How does a protein get a grip on a surface where charged and greasy side chains sit side by side? That is the problem posed by our site on a DUF3143 domain-containing protein from Prochlorococcus. Its strands carry lysine, arginine and glutamate among leucine, isoleucine and valine, and a partner has to accommodate both kinds. Our binder is a nanobody of 124 residues. Every structure and binding effect here is inferred by computation, not observed in an experiment.

Here is the target: MFPSDTPINQHSLQALELWLKDLGATQDIENLSKWNLLLSNWNATIVFEQDDLSVIWESGGKLTKRLFSYCINREDIENAILQGP

And here is the starting nanobody: EVQLLESGGGEVQPGGSLRLSCAASGFTVSNYGMSWYRQAPGKQREWVSYIDTADTINYAESVKGRFTISRDNAKNTLYLQMSSLRAEDTAVYYCAKLDESETEYEIEDAIDVWGQGTLVTVKP

Folding the sequences together gives this model.
């Protein structure tokens, strides 16, 4: 129901979990704020932190980290995650 | 002066365990991202594990499930608990401190201090 141009901070927790599950991410058992997404070129770690959404992309032992404001639209964050660093 | 001093390396049989320590001075370990790297003879230095200031942890695929990164803030020390060791784990292990001041960065590029390394040898 939430339009894709809705900022992340305006989604319910359930909506965010469904969003990440629909992307193909899996929730970490020990840290429920942490999600893992296997992409063709990257292994992505997505974490809901206190002030920001954190994404770490790993490929071949190289890690790139990016912090996203919770005020950013869901579609913009999704596109950034899927595109990679 | 900011310094990192690794210890705990040594010889071990396959399947054995070791705990590496990285004592930090001149800064507070919990305020910075920290990482472990290793370099086998004749090979490039490779990433092993990373922990950020929010305690988000990542491992290289080759060590996942066998190695555990942690830190003890009271002792200002980073640890790498290694178990189920294999011959290919033989390397000099380095502790690294990050200076993460940007909103997007490659983690290796953010390293500003390296330790001197501690040798781990897994005998056949």
């Amino acid at each position: 129901m939430f339009p894709s141009d809705t900022p992340i901070n305006q989604h319910s927790l359930q909506a965010l979990e469904l969003w990440l599950k629909d992307l193909g991410a899996t929730q970490d058992i020990e840290n429920l704020s942490k999600w893992n997404l296997l992409l063709s070129n990257w292994n992505a770690t997505i974490v809901f932190e206190q002030d920001d959404l954190s994404v770490i992309w790993e490929s071949g032992g190289k890690l790139t980290k990016r912090l996203f404001s919770y005020c950013i639209n869901r579609e913009d964050i999704e596109n950034a995650i899927l595109q990679g660093p | 002066e900011v310094q990192l001093l690794e210890s705990g390396g040594g010889e071990v049989q396959p399947g054995g365990s070791l705990r590496l320590s990285c004592a930090a001075s001149g800064f507070t370990v919990s305020n910075y991202g920290m990482s472990w790297y290793r370099q086998a003879p004749g090979k490039q230095r490779e990433w092993v594990s990373y922990i950020d200031t929010a305690d988000t942890i990542n491992y290289a695929e080759s060590v996942k499930g066998r190695f555990t990164i942690s830190r003890d803030n009271a002792k200002n020390t980073l640890y790498l608990q290694m178990s189920s060791l294999r011959a290919e784990d033989t390397a000099v292990y380095y502790c690294a401190k990050l200076d993460e001041s940007e909103t997007e960065y490659e983690i290796e590029d953010a390293i500003d201090v390296w330790g001197q390394g501690t040798l781990v040898t897994v005998k056949p």

Residues are numbered sequentially along each chain, without an antibody numbering scheme. At the start, the binder's CDR3 loop lies along a target strand, with Thr103, Tyr105 and Ile107 making backbone hydrogen bonds to the target's Leu67, Lys65 and Leu63, respectively. The binder's CDR2 and its framework residue Trp47 cover the neighboring surface. This design is our first baseline, meaning the best so far, against which a candidate is judged.

Taken on its own, Y105D is predicted to disfavor binding. The binder's Tyr105 rests against the target's Lys65, and an aspartate might seem a natural partner for that positive charge. But this candidate has no reliable modelled pose, so we can only infer that a short acid is a poor substitute for the ring.

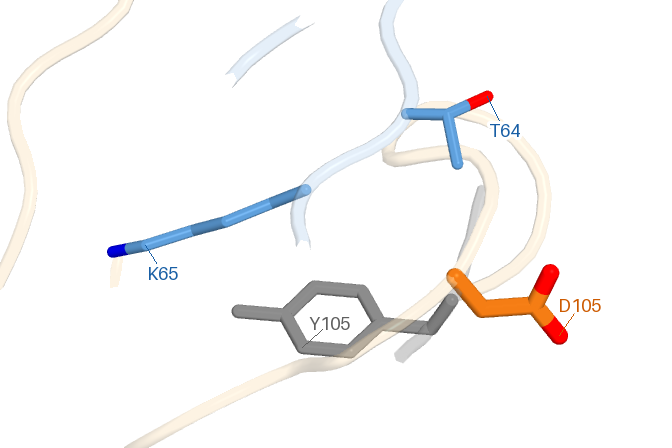
Y105D beside target Thr64 and Lys65, with the old side chain in gray, the new one in orange and target residues in blue. Throughout, dashed lines are the polar contacts of just the one model drawn; the text follows the consensus of the predictions, so the two can differ.

D52T, when placed in the baseline, shifts predicted binding unfavorably. In CDR2, Asp52 forms a salt bridge with target Lys65 while sitting near the like charge of target Glu49. Threonine would remove attraction and repulsion together. Its placement is uncertain, but it may offer too little in exchange for the bridge.

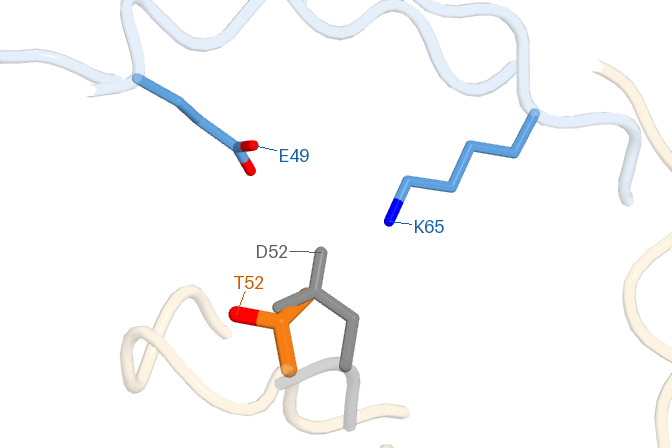
D52T with target Glu49 and Lys65.

Next we evaluate Y105K, and this binder is expected to bind more weakly than the baseline. No trustworthy arrangement emerges. Plausibly, it suffers both from losing the ring that lay on target Lys65 and from bringing positive charges together.

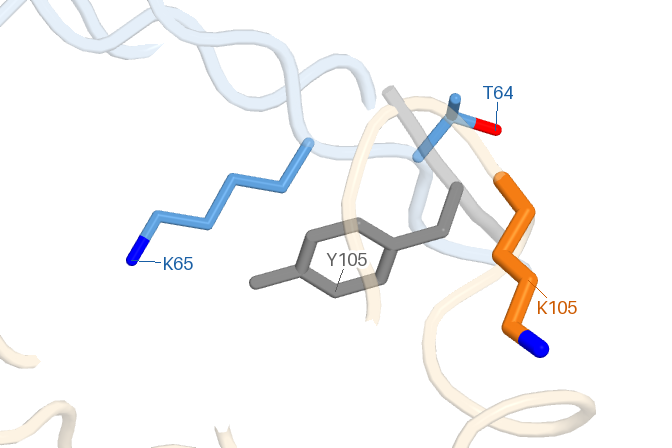
Y105K with target Thr64 and Lys65.

Were the binder to take on Y105E, the predicted result would be weaker binding. Glutamate reaches farther than aspartate, yet the complex again cannot be placed with confidence. Since either sign of charge does worse, the tyrosine's packing on target Lys65 is probably what is missed.

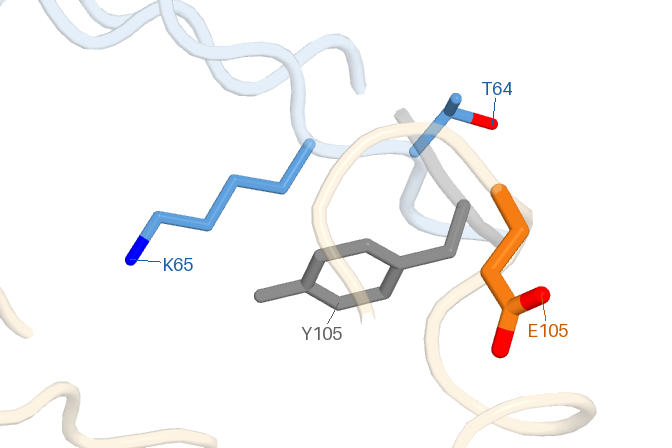
Y105E beside target Thr64 and Lys65.

By itself, N58D appears in the calculations to disfavor binding. The binder's Asn58, in CDR2, hydrogen-bonds to target Thr45. Aspartate has almost the same shape, but lacks the amide's donor group and carries a charge that is costly to remove from water. Either could matter, and there is no dependable pose to decide between them.

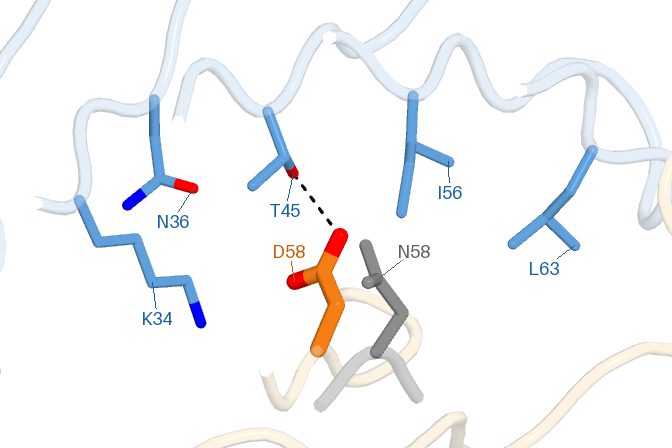
N58D among target Lys34, Asn36, Thr45, Ile56 and Leu63.

Placing T103L in the baseline leaves predicted binding about where it was. The hydrogen bond to target Leu67 belongs to the backbone, so leucine keeps it. Next door, binder Glu104 loses its salt bridge to target Arg66, with no evident net cost. A tie does not replace the baseline, so threonine stays.

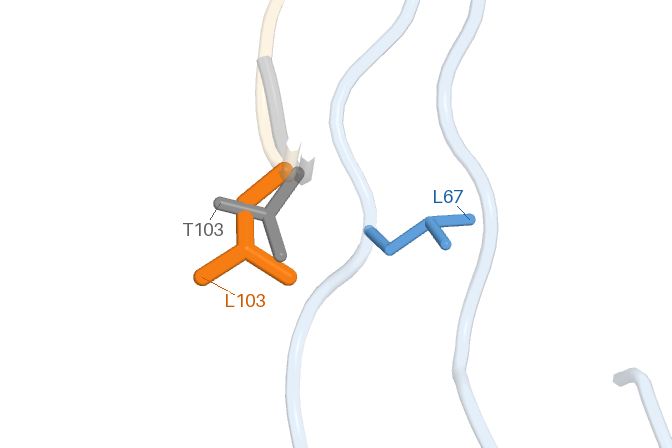
T103L next to target Leu67.

We evaluate D52F and find that it is predicted to bind about as strongly as the baseline. The aspartate's salt bridge and repulsion are gone, and the ring settles against target Ile56 and Lys65. Meanwhile, binder Glu100 picks up a bridge to that lysine, and binder Tyr50 loses touch with Ile56. These exchanges may balance in a way that threonine could not manage.

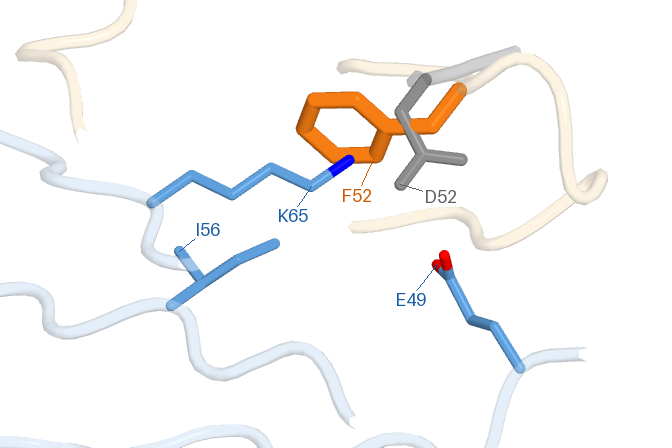
D52F with target Glu49, Ile56 and Lys65.

If the binder took on N58W, we would expect essentially no change in binding. The hydrogen bond to target Thr45 gives way to packing against target Thr45 and Ile56. This position can apparently trade a polar contact for a largely nonpolar one.

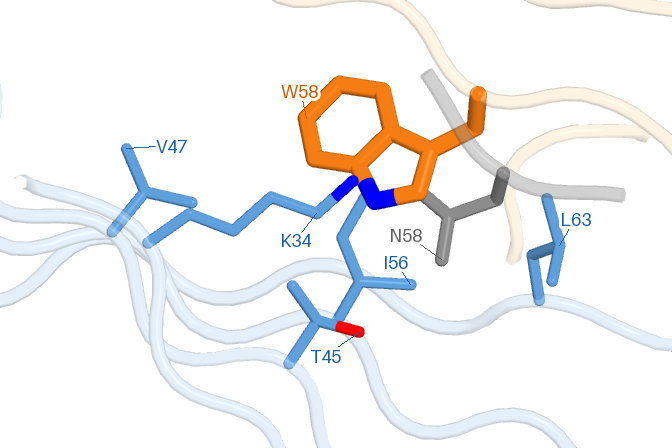
N58W among target Lys34, Thr45, Val47, Ile56 and Leu63.

On its own, Y50F is computed to be roughly binding-neutral. Without its hydroxyl, this CDR2 ring still lies against target Ile56 and Leu63, suggesting that the ring does the work at this stage. Elsewhere, binder Ala54 gains contact with target Glu49, while binder Ile107 loses contact with target Lys65.

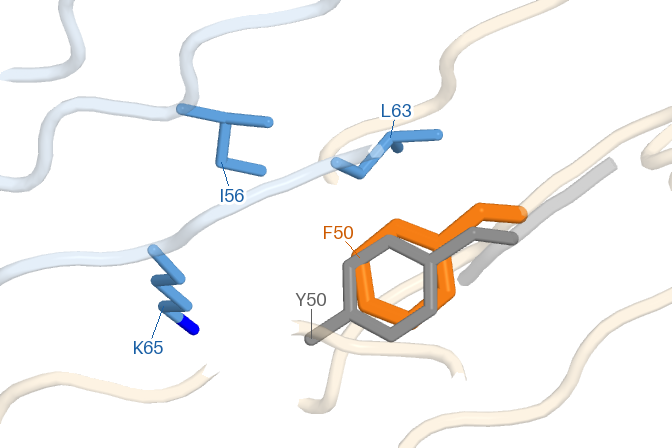
Y50F with target Ile56, Leu63 and Lys65.

I107Y, introduced into the baseline, moves predicted binding in the unfavorable direction. Besides its backbone bond, the binder's Ile107 nestles against target Leu63 and Lys65. The tyrosine candidate has no convincing pose, perhaps because a long, flat ring fits poorly where a compact, branched side chain sat.

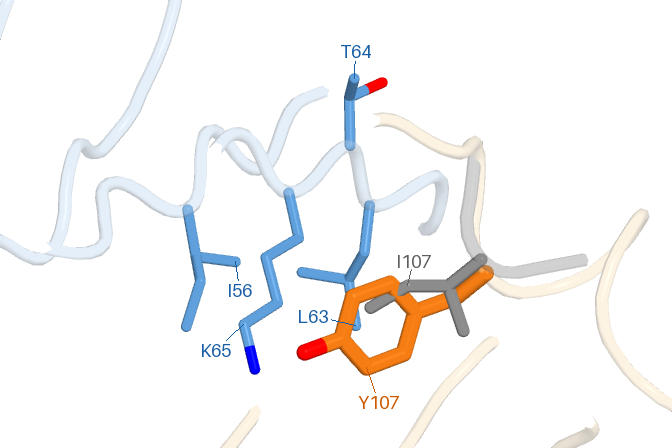
I107Y among target Ile56, Leu63, Thr64 and Lys65.

Now we evaluate Y105F. This binder is predicted to bind more strongly than the baseline. Phenylalanine keeps both the backbone bond and the packing with target Lys65. Elsewhere, binder Ala54 meets target Glu49, and binder Glu100 forms a salt bridge with Lys65. Together with the charged substitutions, this suggests that the lysine's hydrocarbon stem suits a nonpolar ring, though the contacts do not show why removing the hydroxyl helps. We carry Y105F forward.

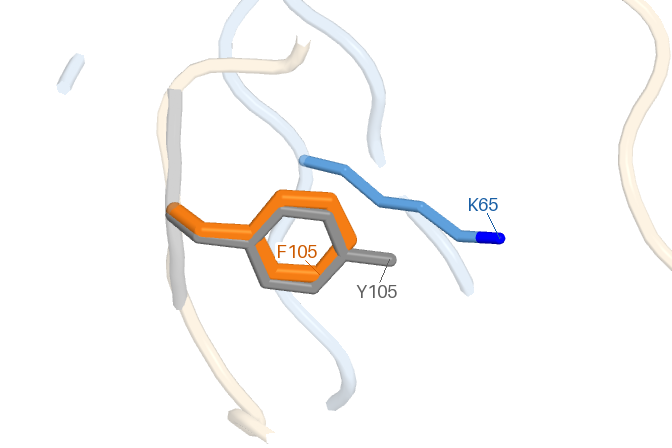
Y105F beside target Lys65.

Were the binder to acquire E100I, the result would be a large predicted loss of binding. The mutation removes the CDR3 carboxylate that has just paired with target Lys65, and no credible complex is found. Losing that pairing may contribute, as may the effect of a branched hydrophobic residue on the loop's shape.

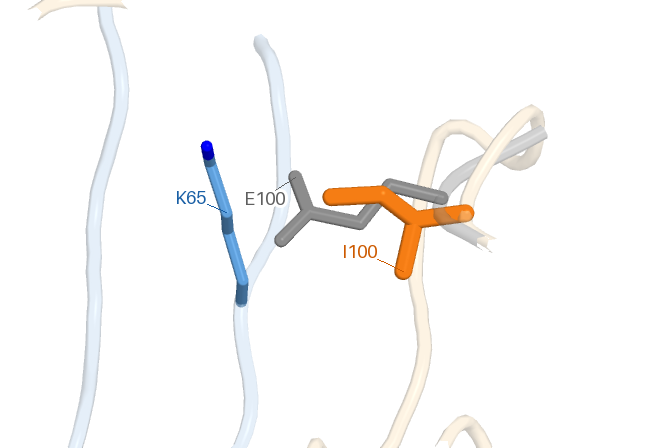
E100I beside target Lys65.

Considered alone, A54R appears neutral for modelled binding. You might expect an arginine in CDR2 to form a salt bridge with target Glu49, but it simply leans on that residue, as alanine did. Binder Thr56 also loses its contact with target Val47. We keep the alanine.

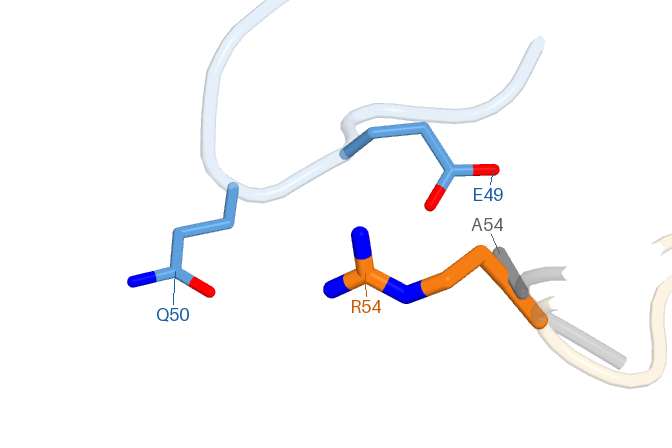
A54R with target Glu49 and Gln50.

E104W, when placed in the baseline, shifts predicted binding favorably, and by a large margin. In CDR3, Glu104 both touched target Arg66 and formed a salt bridge with it. Tryptophan gives up the bridge and lies against target Arg66 and Pro85. Arginine and proline both offer good surfaces for an aromatic ring, and covering them is plausibly worth more than an ion pair that competes with water. E104W joins Y105F in the baseline.

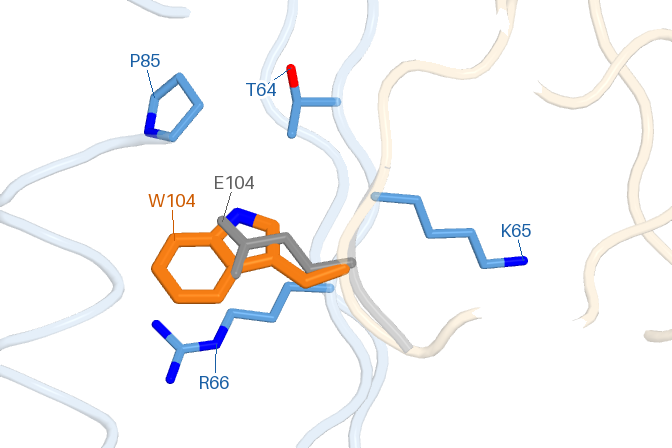
E104W among target Thr64, Lys65, Arg66 and Pro85.

Evaluating N58L, we get a binder expected to bind more tightly than the baseline. Leucine replaces the hydrogen bond to target Thr45 with packing against target Thr45 and Ile56. A preference for nonpolar surface would also fit aspartate's poor showing. Tryptophan reached the same residues without a gain, so size may matter, although it was tried in an earlier baseline. N58L is carried forward too.

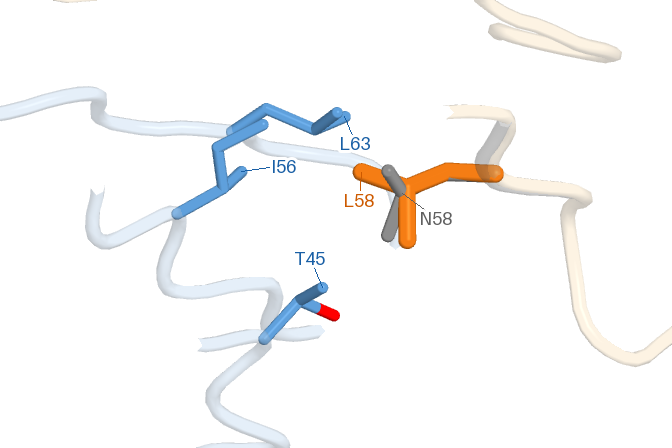
N58L with target Thr45, Ile56 and Leu63.

Should the binder take on I107G, the prediction is a severe loss of binding. Glycine keeps the backbone bond to target Leu63 but has no side chain to lay against Leu63 and Lys65, and the bridge from binder Glu100 to that lysine disappears. Binder Trp47 gains a backbone bond to target Gly61, and binder Tyr50 reaches target Leu63, but these do not compensate. Lost packing and a floppier loop are likely causes.

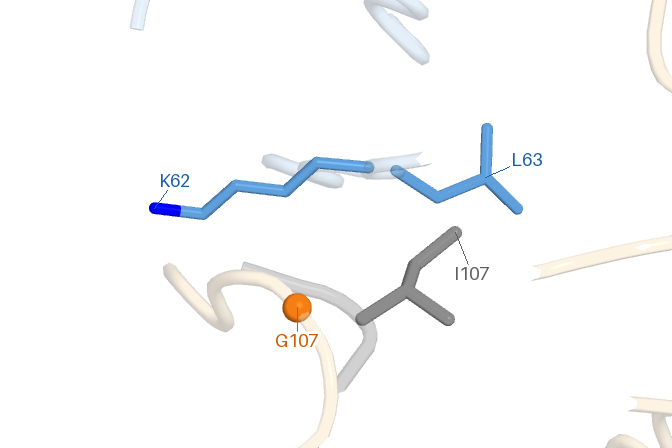
I107G near target Lys62 and Leu63, with the old binder laid onto the new pose.

Taken by itself, E106D appears to make little difference to computed binding. The shorter CDR3 acid still touches target Lys62 but loses its salt bridge to it. Binder Tyr50 and Glu100 lose their polar links to target Lys65, and binder Thr103 loses its backbone bond to target Leu67. In return, binder Tyr50 and Trp104 meet target Leu63, and Thr103 meets target Arg66. The new packing may offset the losses, and the baseline stays.

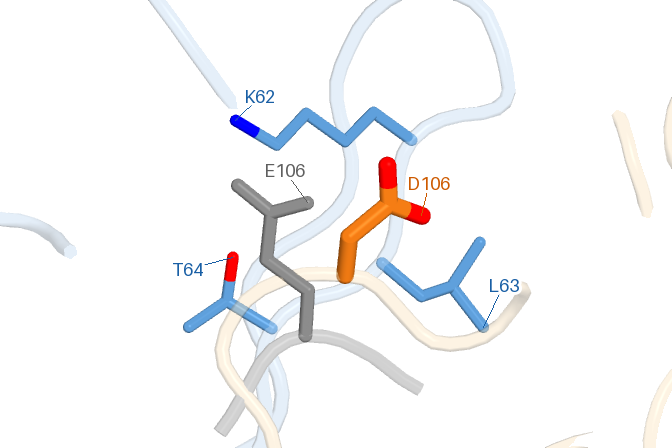
E106D with target Lys62, Leu63 and Thr64.

The best design overall is therefore N58L/E104W/Y105F. It is predicted to bind far better than the starting nanobody, and its interface is modelled with confidence.

Here is its sequence: EVQLLESGGGEVQPGGSLRLSCAASGFTVSNYGMSWYRQAPGKQREWVSYIDTADTILYAESVKGRFTISRDNAKNTLYLQMSSLRAEDTAVYYCAKLDESETWFEIEDAIDVWGQGTLVTVKP

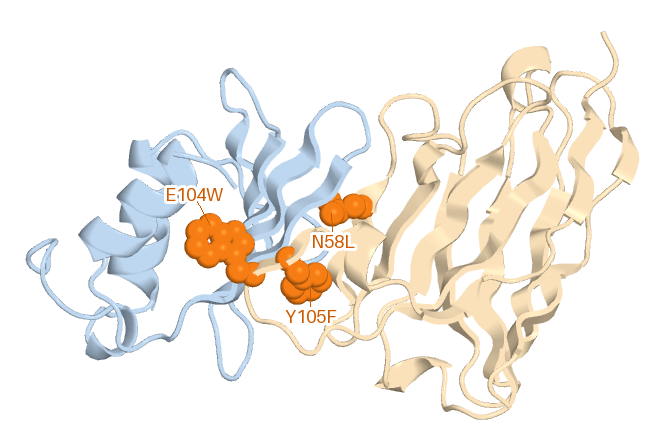
The whole final complex, with the target in pale blue, the binder in pale orange and the side chains of N58L/E104W/Y105F as orange spheres.

So what does this target want from a binder? The predictions favor a CDR3 that pairs its backbone with the target strand from Leu63 to Leu67 and covers that strand's side chains. That means tryptophan at binder position 104 against target Arg66, phenylalanine at 105 against target Lys65, and isoleucine at 107 against target Leu63 and Lys65. In CDR2, they favor a medium-sized nonpolar residue, leucine, at position 58, over target Thr45 and Ile56.

They also favor keeping the binder's Asp52 and Glu100 near target Lys65, with two qualifications. Phenylalanine can stand in at 52, and the Glu100 bridge vanishes in one candidate without a net penalty, so that bridge alone may not explain the glutamate's value.

The predictions argue against a charge at binder position 105, aspartate at 58, threonine at 52, isoleucine at 100, and either glycine or tyrosine at 107. Above all, they caution against answering every target charge with its opposite, because here lysine and arginine also serve as surfaces to pack against.